# Fitting a minibinder to the chaperone SycN

How does a small protein hold on to a surface that mixes exposed hydrophobic side chains, charged groups and backbone hydrogen-bonding partners? It has to cover the greasy parts while compensating any polar group that it takes away from water. That is the problem posed by our target, the type III secretion chaperone SycN from Oxalobacteraceae bacterium CAVE-383.

The target sequence is: MKDLQHFHSTVNEFLALVNLPAERFEGSQDHLNIDVEGRFTVRIGMDASGILAMQGDWTDGLLPAGLHDDWLMANQICPGALQPVIALDDSGNPTCWLRLPQDMDAPDELLEAFDLLLGRMDQLTPGE

We begin with this 84-residue minibinder: LSLSLEEFFDAASAAGFEVERREVRGRTFYALRAKSKNPSDPTYFEVEAAIPEDADLDDVIEALHENFGPDEGFDAFIASFLLN

Backbone model:
Amino acid sequence: MKDLQHFHSTVNEFLALVNLPAERFEGSQDHLNIDVEGRFTVRIGMDASGILAMQGDWTDGLLPAGLHDDWLMANQICPGALQPVIALDDSGNPTCWLRLPQDMDAPDELLEAFDLLLGRMDQLTPGE
Amino acid sequence: LSLSLEEFFDAASAAGFEVERREVRGRTFYALRAKSKNPSDPTYFEVEAAIPEDADLDDVIEALHENFGPDEGFDAFIASFLLN
């Protein structure tokens, strides 16, 4: 992503693809939170280098604490593929995040990444 | 230069990174536990990556960099190991 203005424009095009209202970005705003049916909160953000990432959190926090064999297998390396990663934050809460390649900056690419992240989070959600 | 995956993880363990051989459903993996950074969040995360014993080292390094967001210390270790 070249700068924050390109980030704002691209994210708003992506929001239109998922039938969500455009965001009124502040000039310095480098992230947006999206509520997914009250189940997940997804943060789409850009760092100072223009790298995008999506981070999903479970809204009700029902996942078991700690790392499990199913989480280890979900984190088996996938060379050359876009891969969501299950992790624990510094409070021990599970999160799932996806790092986007530097050249991945089109709205349809963000949609593909978003769907991939949600699919992984659904897979890891108990009783789903 | 044909560095083995075992030599890589022995060096990583000696450098203080958490590496363990684990068996899951009859398959053995290297379980690499590390702190990682999401580019859009200043906090560190605890991540455990599973690396098959027969994986190619170059593929492992690529996947770790691209998908797992290793911290600056692990990146420096990789660079030093490859220069050796």

Every structure and every verdict on binding here is computed, and none is measured. A script chooses the mutations, and each variant is built on, and compared with, the current lead.

## 1. D41T/F45D

Binder Asp41, in a loop, only grazes target Arg43 and Gln55. Phe45, on the binder's third strand, lies against target Gln55, Ala87, Asp89 and Thr95. Replacing them with threonine and aspartate is predicted to improve binding, and this variant becomes the current lead.

Thr41 remains peripheral, while Asp45 meets target Ala87, Leu88 and Asp89 and hydrogen-bonds to Trp97. A small acceptor may suit this partly polar patch better than a phenyl ring, though the two mutations share the credit.

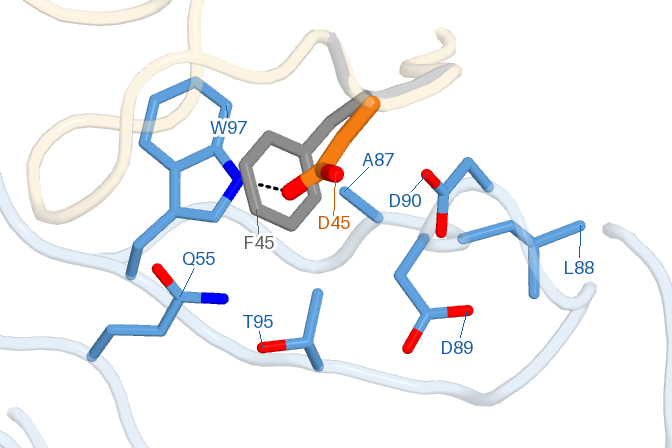
F45D near target Ala87, Asp89 and Trp97, with the old side chain gray, the new one orange and target residues blue. Throughout, dashed lines are the polar contacts of just the one model drawn; a bond that most other predictions lack is treated as absent in the text.

## 2. V24F/N38T/S40Q

Val24, on the binder's first strand, touches target Asp69 and Met73. In a binder loop, Asn38 and Ser40 hydrogen-bond to target Gln55, and the Ser40 backbone bonds to Arg43. The variant ranks far lower and is dropped.

No reliable complex emerges. Crowding at 24 or disturbed loop hydrogen bonds could be responsible.

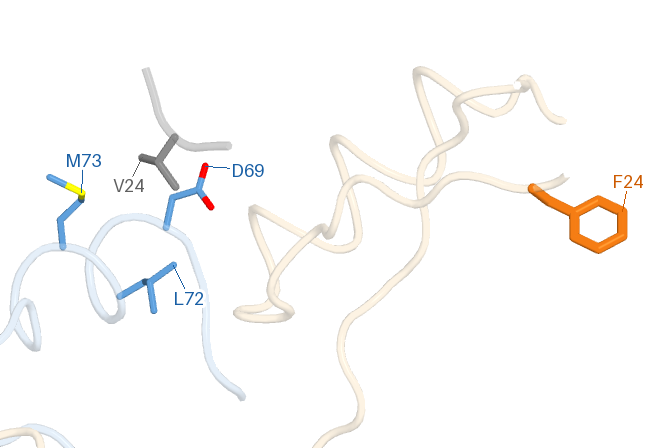
V24F laid onto the earlier design's pose, beside target Asp69, Leu72 and Met73.

## 3. D45E/E48D/I51T

All three mutations fall on the binder's third strand. Asp45 bonds to target Trp97, Glu48 rests on Leu67 and Leu72 with its backbone bonded to Asn75, and Ile51 contacts Ile77. Together, the changes are predicted to impair binding severely, so the lead stands.

The placement of the binder becomes uncertain. Both acids keep their charge but change their reach, and threonine offers less hydrophobic surface; any of these might matter.

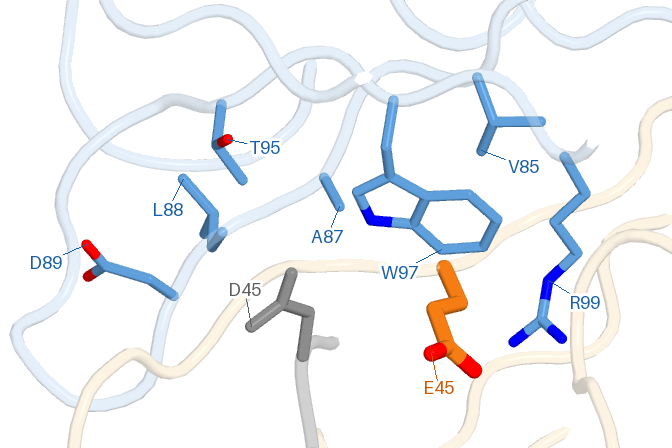
D45E superimposed on the earlier pose, near target Ala87, Asp89 and Trp97.

## 4. F29Y

Here we add just a hydroxyl to Phe29, which sits on the binder's second strand against target Met73 and Gln76. The variant ranks higher and takes over as the current lead.

Tyr29 keeps the contact with Met73, a good partner for an aromatic ring. The hydroxyl may suit a partly exposed position, but no new hydrogen bond appears to explain the gain.

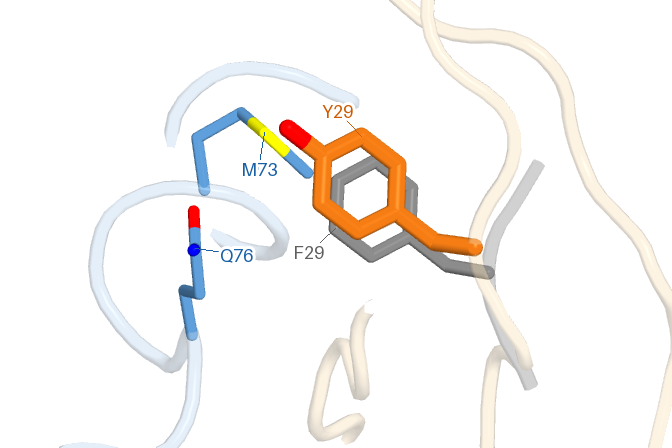
F29Y with target Met73 and Gln76.

## 5. R25M

Binder Arg25 reaches from a loop to form a salt bridge with target Asp70. With methionine there, predicted binding is essentially unchanged, and we keep the current lead.

Met25 finds no lasting partner, while binder Pro52 picks up target Ile77. The salt bridge seems dispensable, perhaps because water competes well for exposed charges.

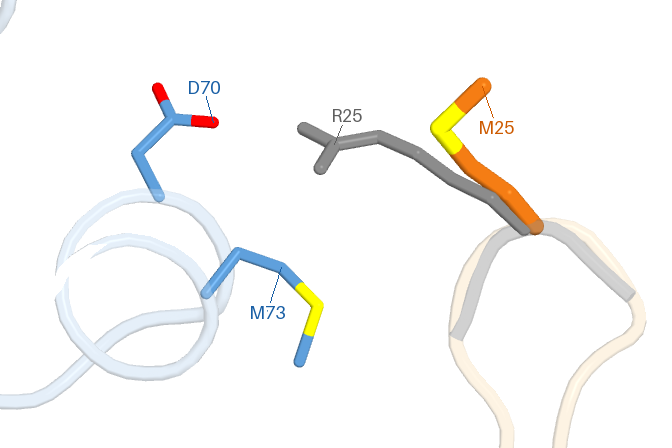
R25M with target Asp70 and Met73.

## 6. V60D

Val60, on the binder's second helix, leans on target Ile77. An aspartate here ranks far lower, and we discard it.

There is no dependable pose to inspect. Most likely, a carboxylate beside isoleucine loses its water without gaining a partner, though it could also unsettle the binder's own fold.

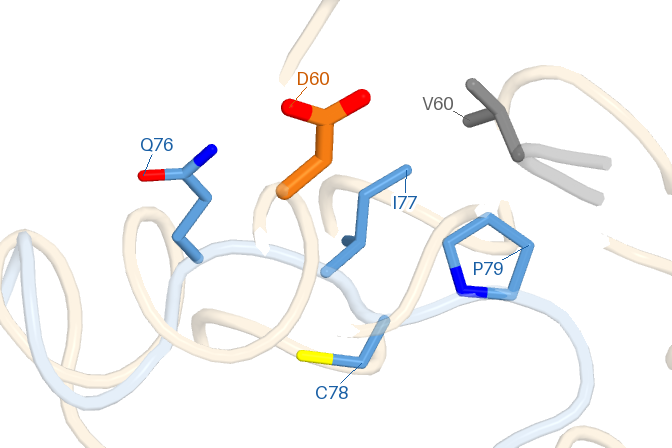
V60D laid onto the earlier pose, near target Ile77 and Pro79.

## 7. R22L/Y29F/P39D

Binder Arg22, on the first strand, pairs with target Asp69 and touches Leu72. Tyr29 contacts target Met73, and the binder's loop residue Pro39 nestles against Ala53, Trp97 and Arg99. This combination is predicted to impair binding and is set aside.

Leu22 keeps Leu72 but cannot form the salt bridge, Phe29 regains Gln76, and Asp39 has no steady contact. Nearby, binder Ser36 and Lys37 let go of target Trp97 and Arg99, although residues 42 to 44 gain contacts. The loop seems to shift, but reversing the earlier tyrosine gain may also contribute.

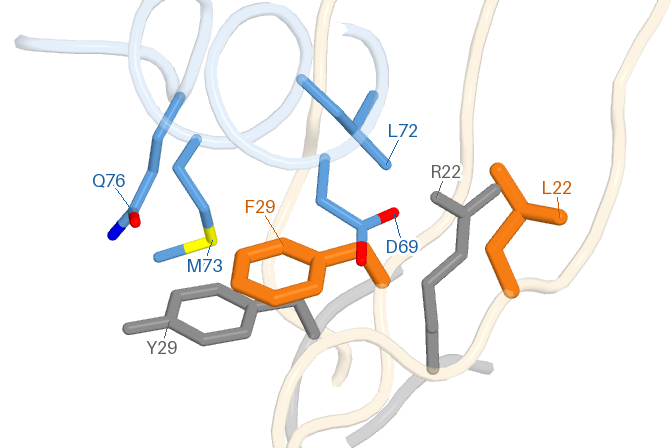
Y29F and R22L with target Asp69, Leu72, Met73 and Gln76.

## 8. V24N/R25Y/Y29R

Binder Val24 and Tyr29 both touch target Met73, with Val24 also meeting Asp69, while Arg25 pairs with Asp70. The result ranks far below the current lead, which stays.

No convincing complex is found. Since Arg25 could be replaced earlier, suspicion falls on surrounding the hydrophobic Met73 with asparagine and arginine, although tyrosine at 25 is untested alone.

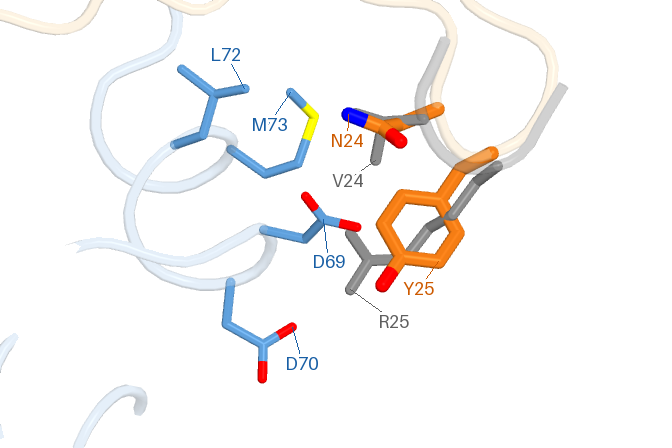
V24N and R25Y superimposed on the earlier pose, near target Asp69, Asp70 and Met73.

## 9. E48R

Now we reverse one charge. Binder Glu48 lies against target Leu67 and Leu72, and its backbone bonds to Asn75. Arginine is predicted to impair binding greatly and is not kept.

The model cannot settle on a pose. Glu48 has no salt bridge with the target to lose, so fit may matter as much as charge: arginine is longer, and the aspartate in variant 3 is shorter.

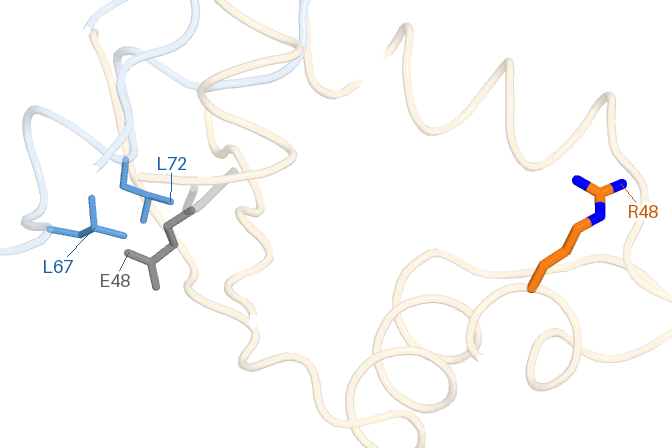
E48R laid onto the earlier pose, beside target Leu67 and Leu72.

## 10. N38W/A49T

In the current lead, binder Asn38 only brushes target Gln55, Trp97 and Arg99, and Ala49 on the third strand skims Leu72 and Asn75. Enlarging both gives a variant that ranks far lower, leaving the lead in place.

Yet Trp38 spreads over target Ala53, Met54, Gln55 and Trp97 and bonds to Gln55, while Thr49 bonds to the Asn75 backbone. Meanwhile, binder Lys37 loses its backbone bond to target Arg99, and Pro39 leaves Trp97 and Arg99. The new contacts may come at the price of displacing the loop.

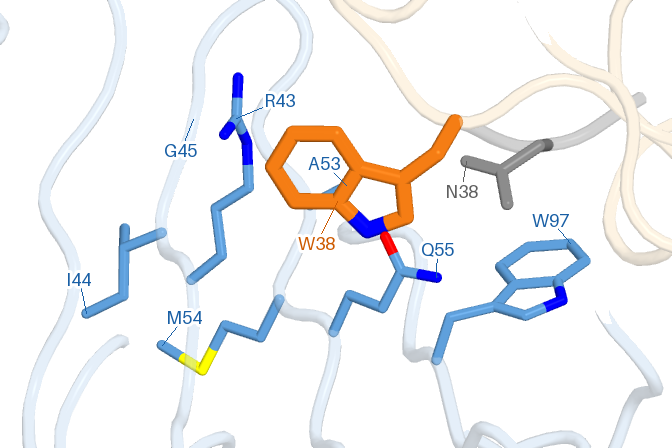
N38W with target Ala53, Met54, Gln55 and Trp97.

## 11. Y29F/A63L

Binder Tyr29 rests on target Met73, and Ala63, on the second helix, faces Ile77 and Pro79. The pair of mutations is predicted to impair binding, and neither goes forward.

Phe29 adds Gln76, and Leu63 keeps the same partners as alanine. Binder Phe68 gains target Ile77, but Asn67 loses Gln83 and its bond to the Ala81 backbone. Leucine may nudge the helix, though losing the tyrosine could itself explain the decline.

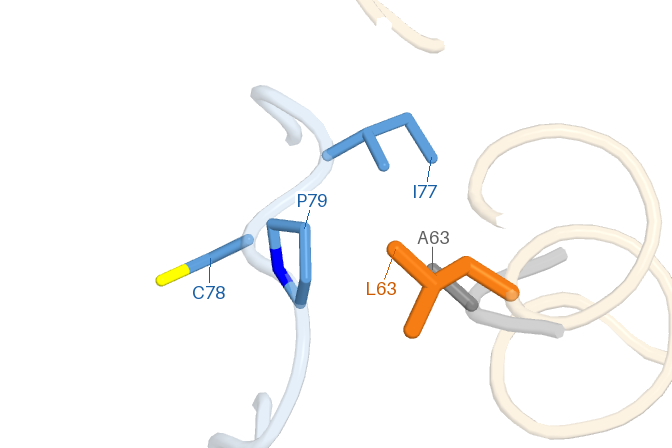
A63L with target Ile77, Cys78 and Pro79.

## 12. S36G/A49N/N67R

Ser36, on the binder's second strand, touches target Trp97, and Ala49 makes only glancing contact. Asn67, on the second helix, bonds to the target's Ala81 backbone and meets Gln83. This variant ranks far lower, so we stay with the lead.

Without a trustworthy pose, we can only suggest that glycine loosens the strand, or that the larger residues at 49 and 67 fit poorly.

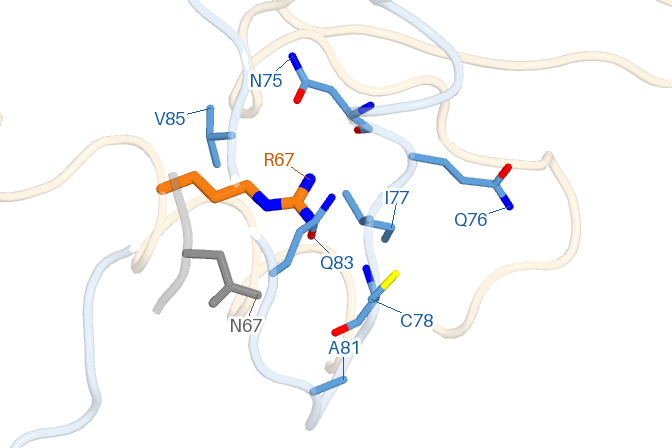
N67R superimposed on the earlier pose, near target Ala81, Gln83 and Val85.

## 13. A49Y/A63K/N67S

We again change binder Ala49, close to target Leu72 and Asn75, along with Ala63, against Ile77 and Pro79, and Asn67, bonded to Ala81. The trio is predicted to impair binding and is left behind.

Tyr49 reaches target Ile77, and Lys63 contacts Ile77 and Gln83 while bonding to the Cys78 and Ala81 backbones. The Ser67 backbone now bonds to target Arg99. That switch of partners suggests a repositioned helix, whose new bonds may not repay the disturbance.

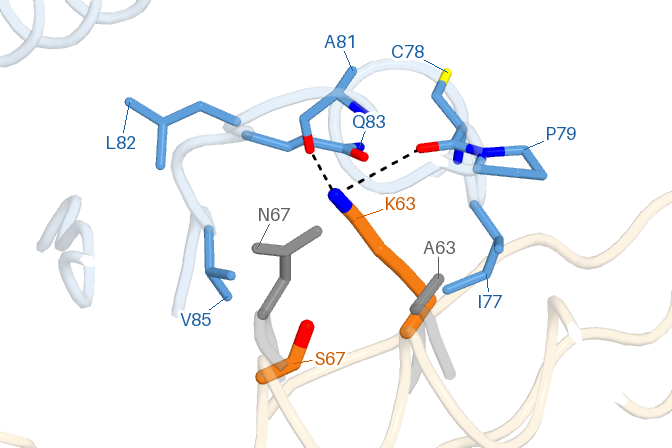
A63K and N67S with target Ile77, Cys78, Ala81 and Gln83.

## 14. P39V/I51W

Binder Pro39 sits against target Ala53, Trp97 and Arg99, and Ile51 against Ile77. Although both replacements are hydrophobic, the variant ranks far lower and the lead is unchanged.

No reliable docking is obtained. Valine lacks the ring with which proline restrains a loop, and tryptophan may be too large beside Ile77.

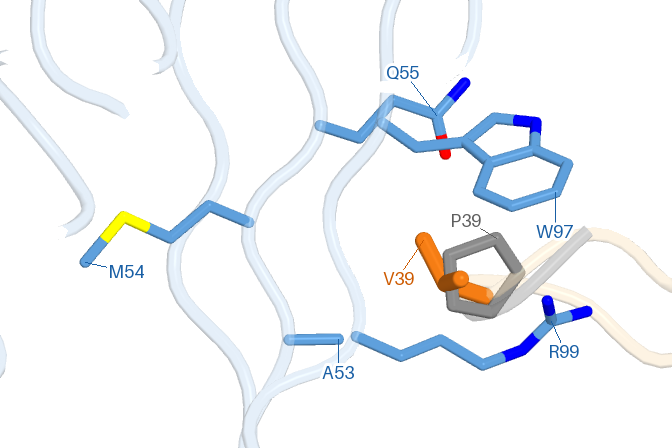
P39V laid onto the earlier pose, near target Ala53, Trp97 and Arg99.

## 15. D45V/D59F

Two binder acids become hydrophobic: Asp45, bonded to target Trp97, and Asp59, on the second helix beside Pro79. The change is predicted to impair binding sharply, and we keep both aspartates.

Val45 touches target Ala87 and Trp97 but cannot accept the side-chain hydrogen bond, and Phe59 simply stays on Pro79. Despite some new packing elsewhere, binder Lys37 and Ser40 lose their bonds to target Arg99 and Gln55. Asp45 may help organize this polar region, though its effect is not isolated.

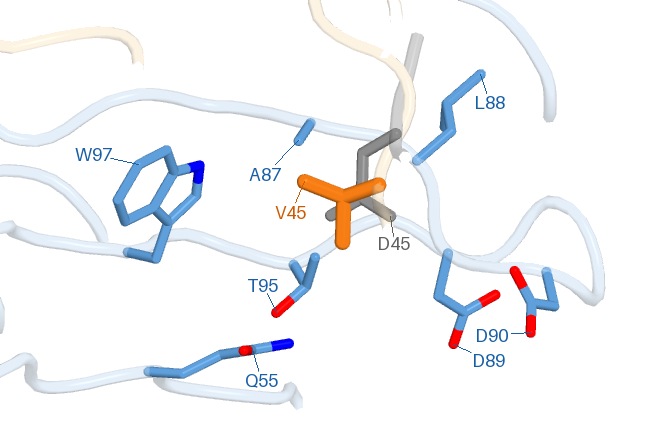
D45V with target Ala87, Asp89 and Trp97.

## 16. V24I/A55L/A63S

Binder Val24 contacts target Asp69 and Met73, Ala55 sits in a loop without a steady partner, and Ala63 meets Ile77 and Pro79. This variant ranks higher and becomes the current lead.

Ile24 now spans target Leu72 and Met73, and Leu55 reaches Pro79. Ser63 makes only light contact, while binder Leu64 and Phe68 meet Ile77 as Val60 leaves it. Better hydrophobic coverage is a plausible reason, but no single mutation can claim the gain.

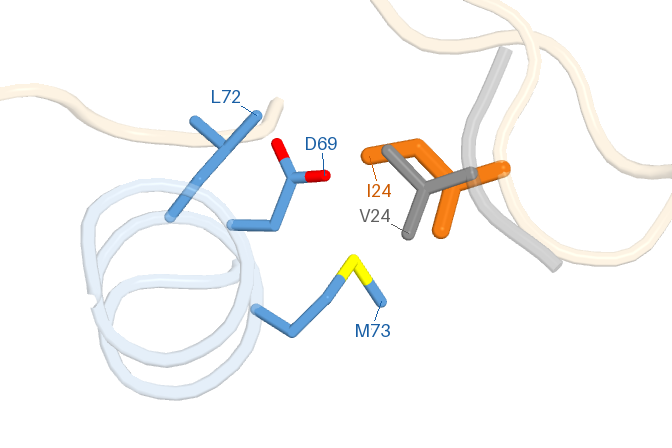
V24I with target Asp69, Leu72 and Met73.

## What SycN asks of a binder

Variant 16 is the best design overall, ranking far above the start with a confidently predicted interface. It carries V24I/F29Y/D41T/F45D/A55L/A63S.

Its sequence is: LSLSLEEFFDAASAAGFEVERREIRGRTYYALRAKSKNPSTPTYDEVEAAIPEDLDLDDVIESLHENFGPDEGFDAFIASFLLN

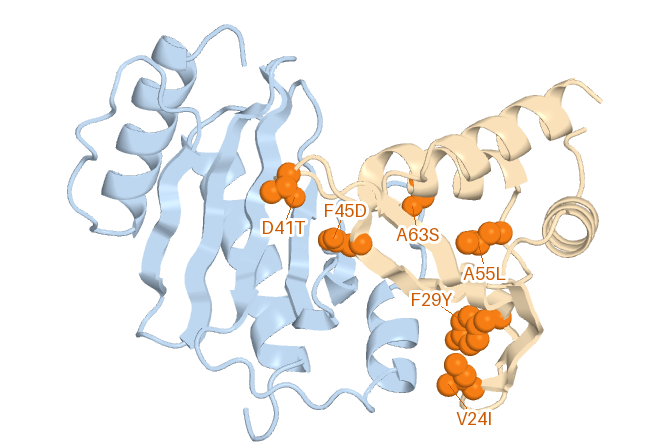
The final complex, with the target pale blue, the binder pale orange and side chains that differ from the start as orange spheres.

The predictions favor an interface built around the binder's third strand, where the backbones of Glu46, Glu48 and Ala50 bond to target Leu88, Asn75 and Ile77. Along this strand they favor a short acceptor at 45 for target Trp97, glutamate at 48, and alanine at 49, where every larger residue appears in a lower-ranking variant.

Around it, they favor well-fitted hydrophobic cover. Binder Ile24 and Tyr29 cover target Met73; Ile51, Leu64 and Phe68 gather around Ile77; and Leu55 reaches Pro79. The preferred designs also keep binder Pro39 against target Trp97, the Lys37 backbone bonded to Arg99, Asn67 bonded to Ala81, and Arg22 paired with Asp69. The salt bridge from Arg25 appears optional.

The clearest things to avoid, each tested alone, are aspartate at binder position 60 and arginine at 48. Combined mutations also caution against bulky residues at 24, 38, 51 and 63. In these predictions, a new contact is most promising when it leaves the surrounding hydrogen bonds in place.